Designing a minibinder against a FAS1-like dehydratase domain

The target was a FAS1-like dehydratase domain-containing protein from Chloroflexota.

Target sequence: MFDKDKLGHSFPPFQFELERTKIRELALAIGDSNPIYQSLEAAQAAGYSDIPLFPTAPTILSFWGNTQLWEQLKSVGINVLRILHGEEEYSYLAPINAGDILTGTTTIIDGKTRHSKDGSSMDIITTETRYTNQHQQTVLSAKTMFVVREDAPQQ

Starting binder sequence: MTIEEVEKKAKELAKEVFPDVKTEEEYRQAMLYVALEFLKDYNEVIEAQIKNKPKSFRFPFFLGIN

Modelled complex:
Amino acid sequence: MFDKDKLGHSFPPFQFELERTKIRELALAIGDSNPIYQSLEAAQAAGYSDIPLFPTAPTILSFWGNTQLWEQLKSVGINVLRILHGEEEYSYLAPINAGDILTGTTTIIDGKTRHSKDGSSMDIITTETRYTNQHQQTVLSAKTMFVVREDAPQQ
Amino acid sequence: MTIEEVEKKAKELAKEVFPDVKTEEEYRQAMLYVALEFLKDYNEVIEAQIKNKPKSFRFPFFLGIN
């Protein structure tokens, strides 16, 4: 069951640099052939200062930039083998391009338990990862709502 | 491809992948794999919606088993 004392818990920040080749490789991995992710010239012709981050990249940024993610979730009592990913919300607050150095800080911002008729339960947990760039600007808020399924208790 | 078809495809892939997962590292890799397949279709749909200025968007998807 979700531990209500973990509301507001912030994990240690993680940091990574957005490199052009990394953005290119991730865009290729998701099958996005848009030339703005492949060449500086195409990105600049489209009005970007450098190769931009693709819109859905926050889904994988914590896997890419935070090698401690599972251990952090486990440290607050989350069974990572029972996670269902429910919903994500991304708020782009400033431009994010190749060459940026992003620092991410993840906070538990909501958590509750729902009970089913059969006595099973789900913890519904929302985290927010806020990313700041090398200029101390907040550039992205990535909220993830996920579900941790718990079996019905025995007597 | 419609949004509904993208979601259905991702759910079907998750149902094929996650039942064979036994370790935490396998779970992490399965989540990443399904996420990447899901994103192939969604990214093209939403790029025009957020072009030109920062904005929020939200989408449901499943990266685990029920």

Structures and outcomes were computed, not measured, so every statement about binding is a prediction from a modeled interface.

The first mutant of the binder, Tyr27→Gln/Pro54→Lys, was expected to leave affinity about the same. Gln27, in the second helix, lay against the target's Trp70 and Leu81 and hydrogen-bonded to its Ile83 backbone, while the binder's loop residue Lys54 found no lasting partner. The starting design, which had no reliable pose for comparing contacts, remained the reference.

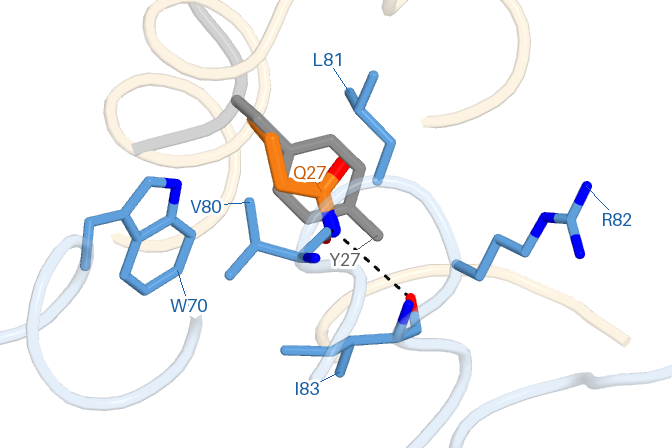
Tyr27→Gln, with the old side chain gray, the new one orange, and target residues including Trp70, Leu81 and Ile83 blue. In every panel, a dashed line is a polar contact in that particular model; some don't hold up in repeat predictions, and the text doesn't count them.

Tyr27→Leu/Met31→Thr made little difference to predicted affinity. Both replacements shortened side chains on the second helix, but the binder's placement stayed uncertain, leaving no contacts to interpret.

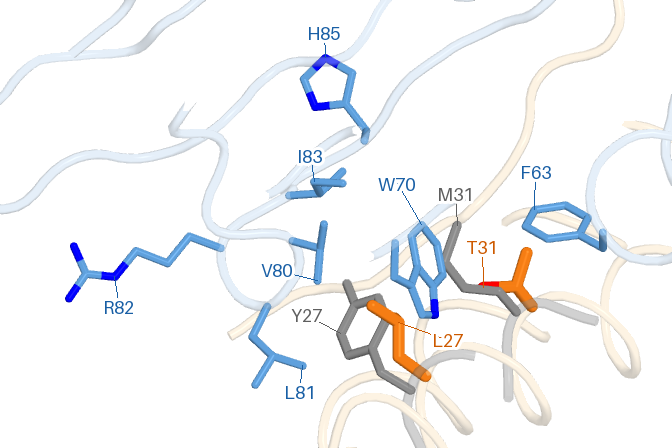
Tyr27→Leu/Met31→Thr with target residues including Phe63, Trp70, Ile83 and His85.

Asn43→Gly/Phe61→Tyr was expected to reduce affinity. Glycine may have loosened the second helix, and tyrosine added a polar hydroxyl to a loop, but without a dependable pose the cause remained unknown.

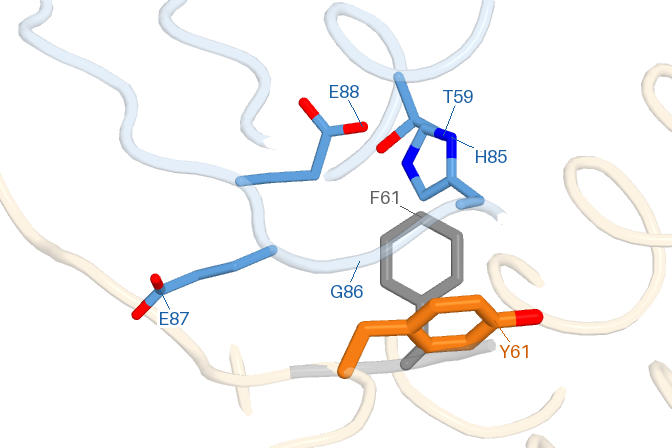
Phe61→Tyr beside target Thr59 and His85 through Glu88.

Phe57→Leu/Leu63→Ile was expected to enhance affinity and became the reference. The binder now had a defined pose. Leu57, in its strand, formed a backbone hydrogen bond with target Tyr90 and rested against target Tyr92, while Ile63, in the following loop, only grazed target His85. The replacements may have helped the two strands pair, though neither was tested alone.

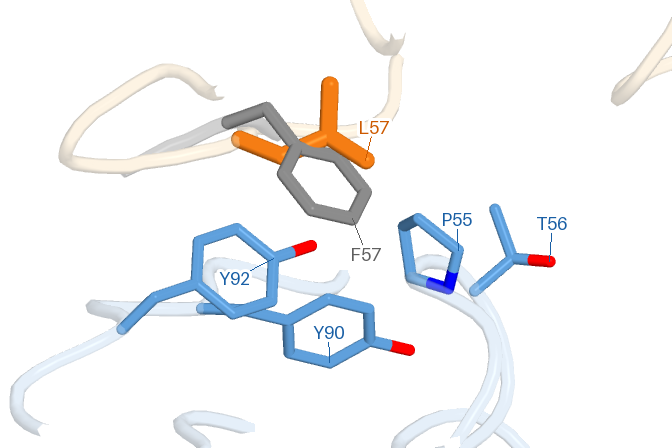
Phe57→Leu among target Pro55, Thr56, Tyr90 and Tyr92.

With Ile50→Met/Phe61→Leu, predicted affinity rose, and both replacements were carried forward. In the second helix, Met50 kept isoleucine's contact with target Pro55 and also reached target Tyr92, plausibly through its longer, flexible chain. Phe61 had leaned on target Gly86; Leu61 bonded to that residue backbone to backbone, and met target His85 through packing and a backbone hydrogen bond. The helix also gained contacts with target Thr56, Phe63 and Ile83. Either replacement could have been responsible.

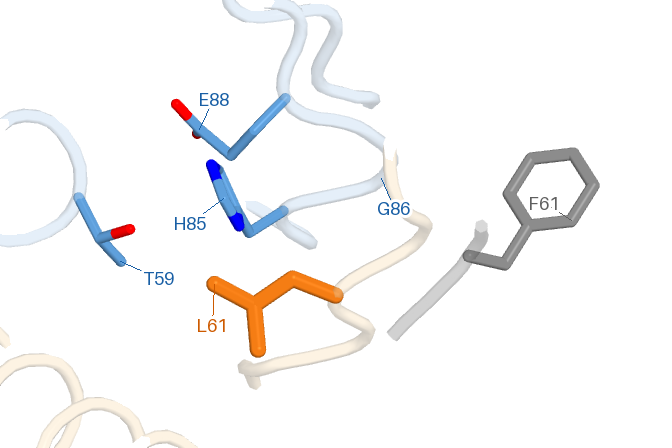
Phe61→Leu near target His85, Gly86 and Glu88, with the old binder laid onto the new pose.

Leu39→Gln/Pro60→Asn was expected to reduce affinity sharply. Leu39, in the second helix, had nestled against target Ile30, Thr56 and Thr59, whereas the strand's Pro60 had only brushed target Gly86 and Glu87. The mutant could no longer be placed reliably. A polar amide may have suited leucine's site poorly, or losing proline may have made the strand too flexible.

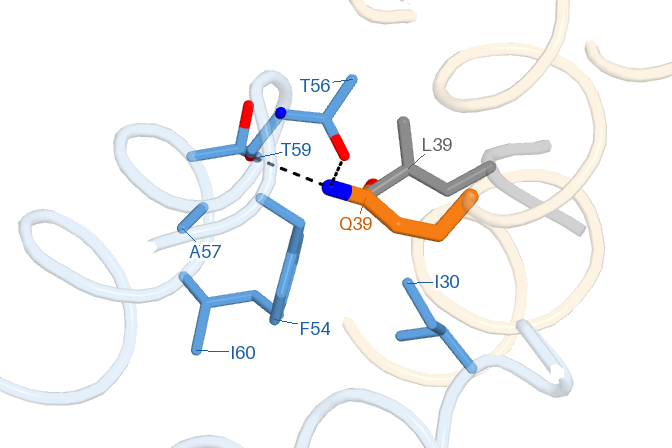
Leu39→Gln with target residues including Ile30, Thr56 and Thr59.

For Pro54→Lys/Ser56→Thr, the prediction was a large loss of affinity. The binder's Thr56 turned serine's faint strand contacts into packing with target Glu89 and a hydrogen bond to target Ser91, but Lys54 lost proline's light touch on target Tyr92. Binder Tyr42 also left target Thr56, and binder Glu47 approached the like-charged target Asp32. Repulsion or a looser loop may have outweighed the new bond.

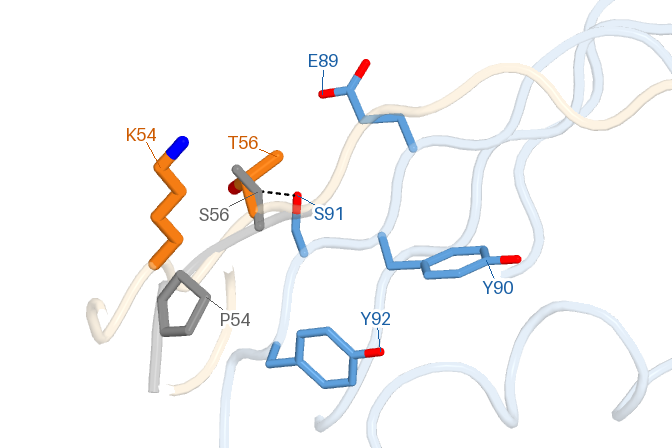
Pro54→Lys/Ser56→Thr alongside target Glu89 through Tyr92.

Asn43→Lys/Phe59→Leu was expected to lower affinity. Lys43 pressed against target Gly31 and Asp32, in a region asparagine had only skimmed. In the strand, Leu59 preserved the backbone bond to target Glu88 and the contact with target Tyr90, but lost phenylalanine's packing against Glu88. The bond between binder Leu61 and target Gly86 also disappeared. A poorer strand fit was one possible cause, although binder Phe62 gained a backbone bond to target His85.

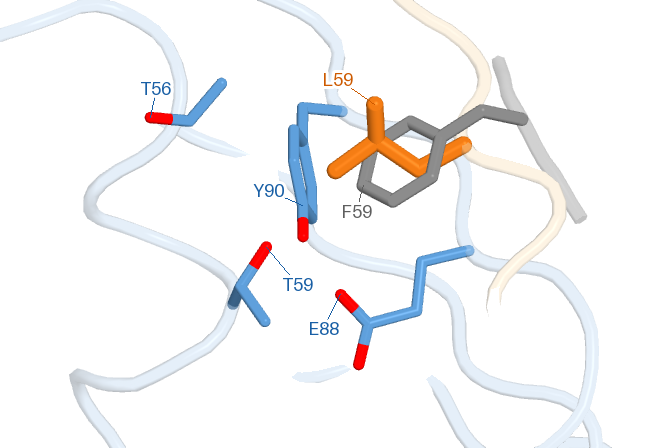
Phe59→Leu with target Thr56, Thr59, Glu88 and Tyr90.

The single replacement Ile65→Arg was expected to enhance affinity, and it joined the reference. Near the binder's C-terminus, isoleucine had lightly touched target Leu81 through Leu84, and arginine merely grazed target Ile83, so local contacts did not explain the gain. Farther away, the second helix shifted its packing away from target Phe63 and toward target Trp64 and Thr67.

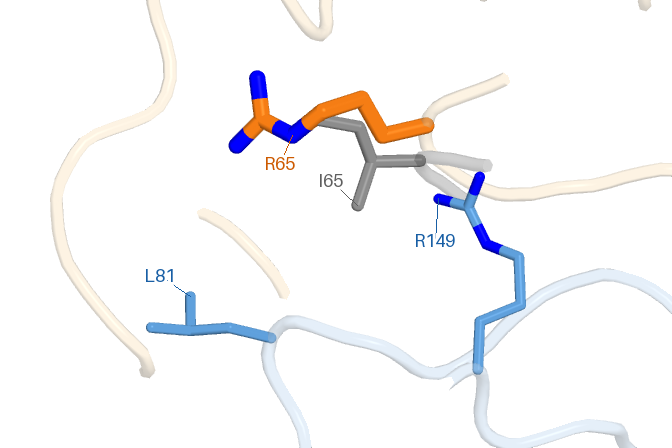
Ile65→Arg with target Leu81 and Arg149.

Predicted affinity fell with Ile46→Leu. This helix position went from brushing target Thr56 to resting on target Pro55. Binder Lys40 moved from target Ile30 toward Gly31 and Asp32, binder Leu36 lost target Ile60, and binder Glu24 lost its hydrogen bond to target Trp70. Changing the side chain's branching apparently disturbed contacts along the whole helix.

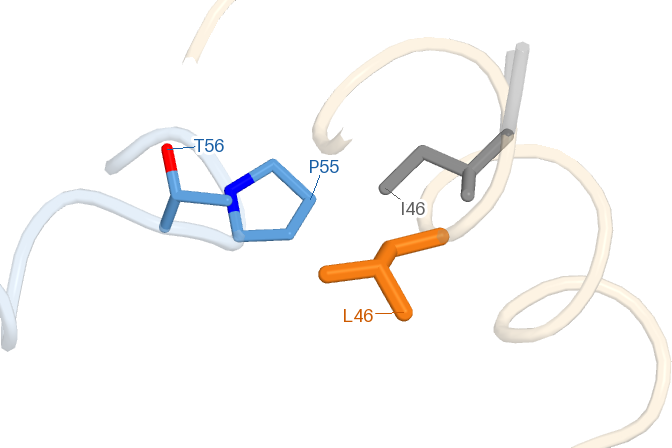
Ile46→Leu beside target Pro55 and Thr56.

Phe59→Gln was expected to reduce affinity greatly. Glutamine retained the backbone bond to target Glu88 and added a hydrogen bond to target Thr59, but gave up the ring's packing against target Glu88 and Tyr90. Together with the earlier leucine mutant, this suggested that the site favored a broad nonpolar surface, for which a hydrogen bond was a poor substitute.

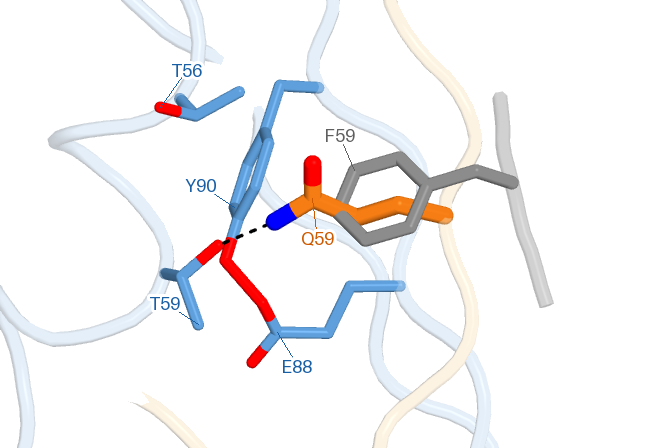
Phe59→Gln among target Thr56, Thr59, Glu88 and Tyr90.

Glu12→Ala/Ile46→Leu came out with lower predicted affinity than the reference. Position 12, in the binder's first helix, had no stable target contact before or after. Leu46 again settled on target Pro55, with similar shifts along the second helix, so it probably accounted for the loss.

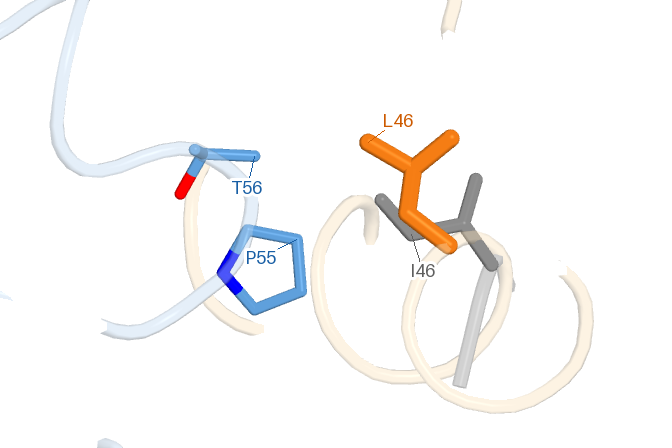
Ile46→Leu near target Pro55 and Thr56, with the old binder laid onto the new pose.

Ile46→Leu/Ser56→Thr was also expected to reduce affinity. Leu46 met target Pro55, and the binder's Thr56 again engaged target Glu89 and Ser91. These added strand contacts evidently did not offset Leu46, which once more came with loss of the bond between binder Glu24 and target Trp70.

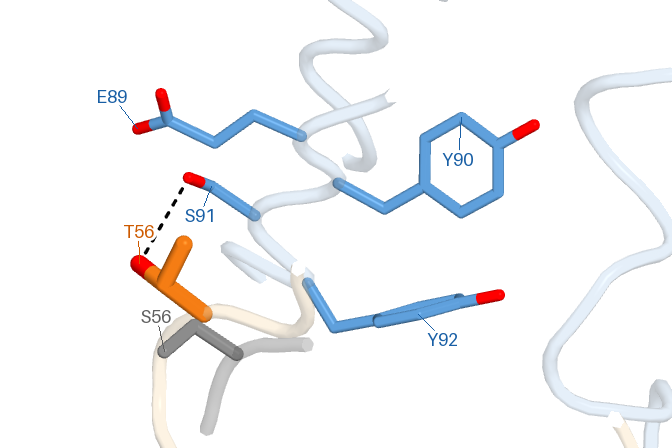
Ser56→Thr opposite target Glu89 through Tyr92.

Thr23→Ser left expected affinity essentially unchanged, and the reference stood. Both side chains, in the loop before the second helix, made only glancing contact with target Leu81, suggesting that threonine's methyl group mattered little.

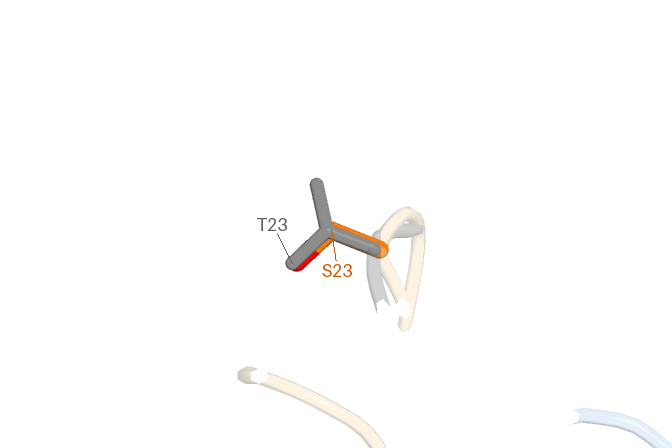
Thr23→Ser, with no target residue close enough to be drawn.

Ala35→Glu/Ser56→Thr was expected to enhance affinity and became the reference. Alanine, in the second helix, had sat against target Trp64; the longer glutamate reached target His85, lying against it and forming a hydrogen bond, a natural pairing for a carboxylate and a histidine. Binder Tyr27 also gained contact with target Ile83. The binder's Thr56 touched the target as lightly as serine had, making Glu35 the likelier contributor, though it was never tested alone.

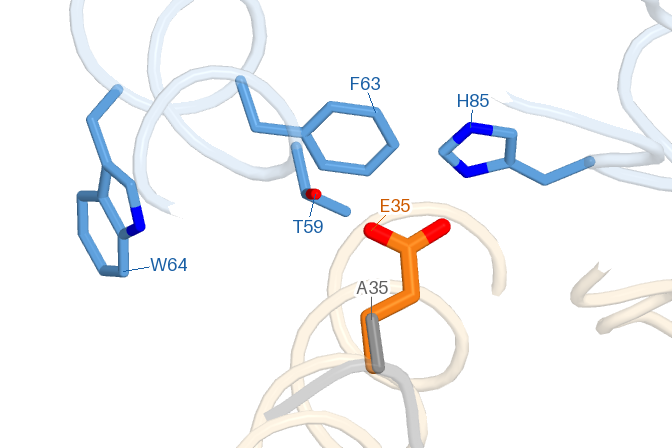
Ala35→Glu with target Thr59, Phe63, Trp64 and His85.

Arg28→Lys/Asn43→Ser brought a steep drop in predicted affinity. Lys28 stayed against target Trp70 but lacked arginine's hydrogen bond to the target's Phe63 backbone. Ser43 kept only a faint contact with target Thr56, where asparagine had both packed and hydrogen-bonded. These seemingly conservative helix replacements each removed a polar anchor, and their costs could not be separated.

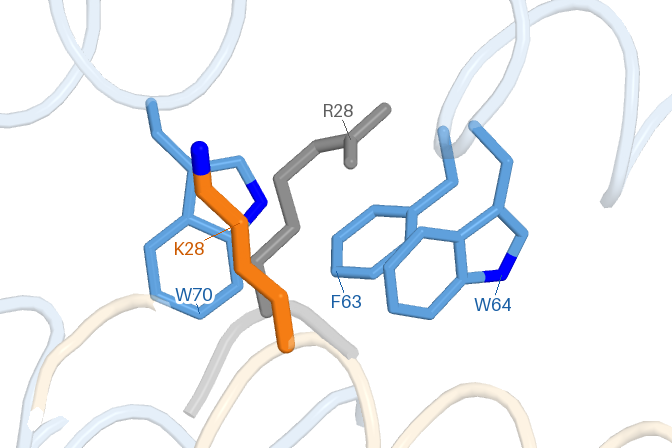
Arg28→Lys near target Phe63, Trp64 and Trp70.

The best design overall carried Ala35→Glu/Ile50→Met/Ser56→Thr/Phe57→Leu/Phe61→Leu/Leu63→Ile/Ile65→Arg. It had a confidently modeled interface and was expected to have far higher affinity than the starting binder.

Final sequence: MTIEEVEKKAKELAKEVFPDVKTEEEYRQAMLYVELEFLKDYNEVIEAQMKNKPKTLRFPLFIGRN

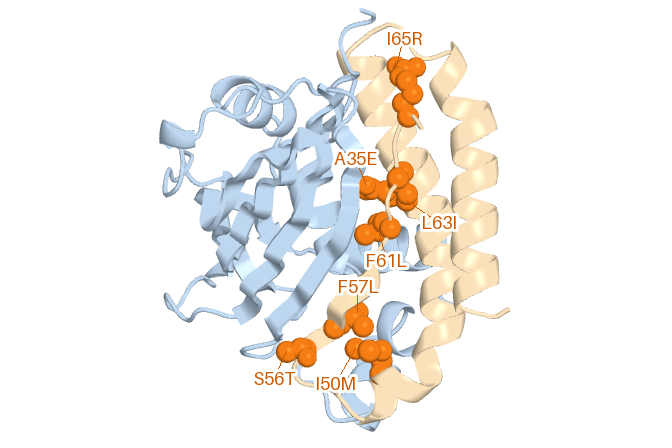
The final complex, with the target pale blue, the binder pale orange and side chains that differ from the start as orange spheres.

The predictions favored a binder that paired its backbone, from Lys55 to Ile63, with the target strand from His85 to Tyr92. Along that binder segment, the clearest preference was for aromatic Phe59, against target Glu88 and Tyr90. Leucines at binder positions 57 and 61 added nonpolar packing, and Arg58 formed a salt bridge with target Glu87. Arginine was preferred to isoleucine at binder position 65, despite scant contact.

They also favored a helix that mixed packing with polar anchors. Binder Tyr27, Met31, Leu32, Leu39, Tyr42 and Met50 supplied aromatic or aliphatic surface. Binder Glu24 formed a salt bridge with target Lys74, while binder Arg28, Glu35 and Asn43 hydrogen-bonded to the target's Phe63 backbone, His85 and Thr56, respectively.

In the binder, the predictions argued most directly against glutamine at 59 and leucine at 46. Replacing Arg28, Leu39, Asn43 or Pro60 also looked unfavorable, though only paired replacements tested these. A new local contact was no guarantee of higher predicted affinity when established contacts were lost elsewhere.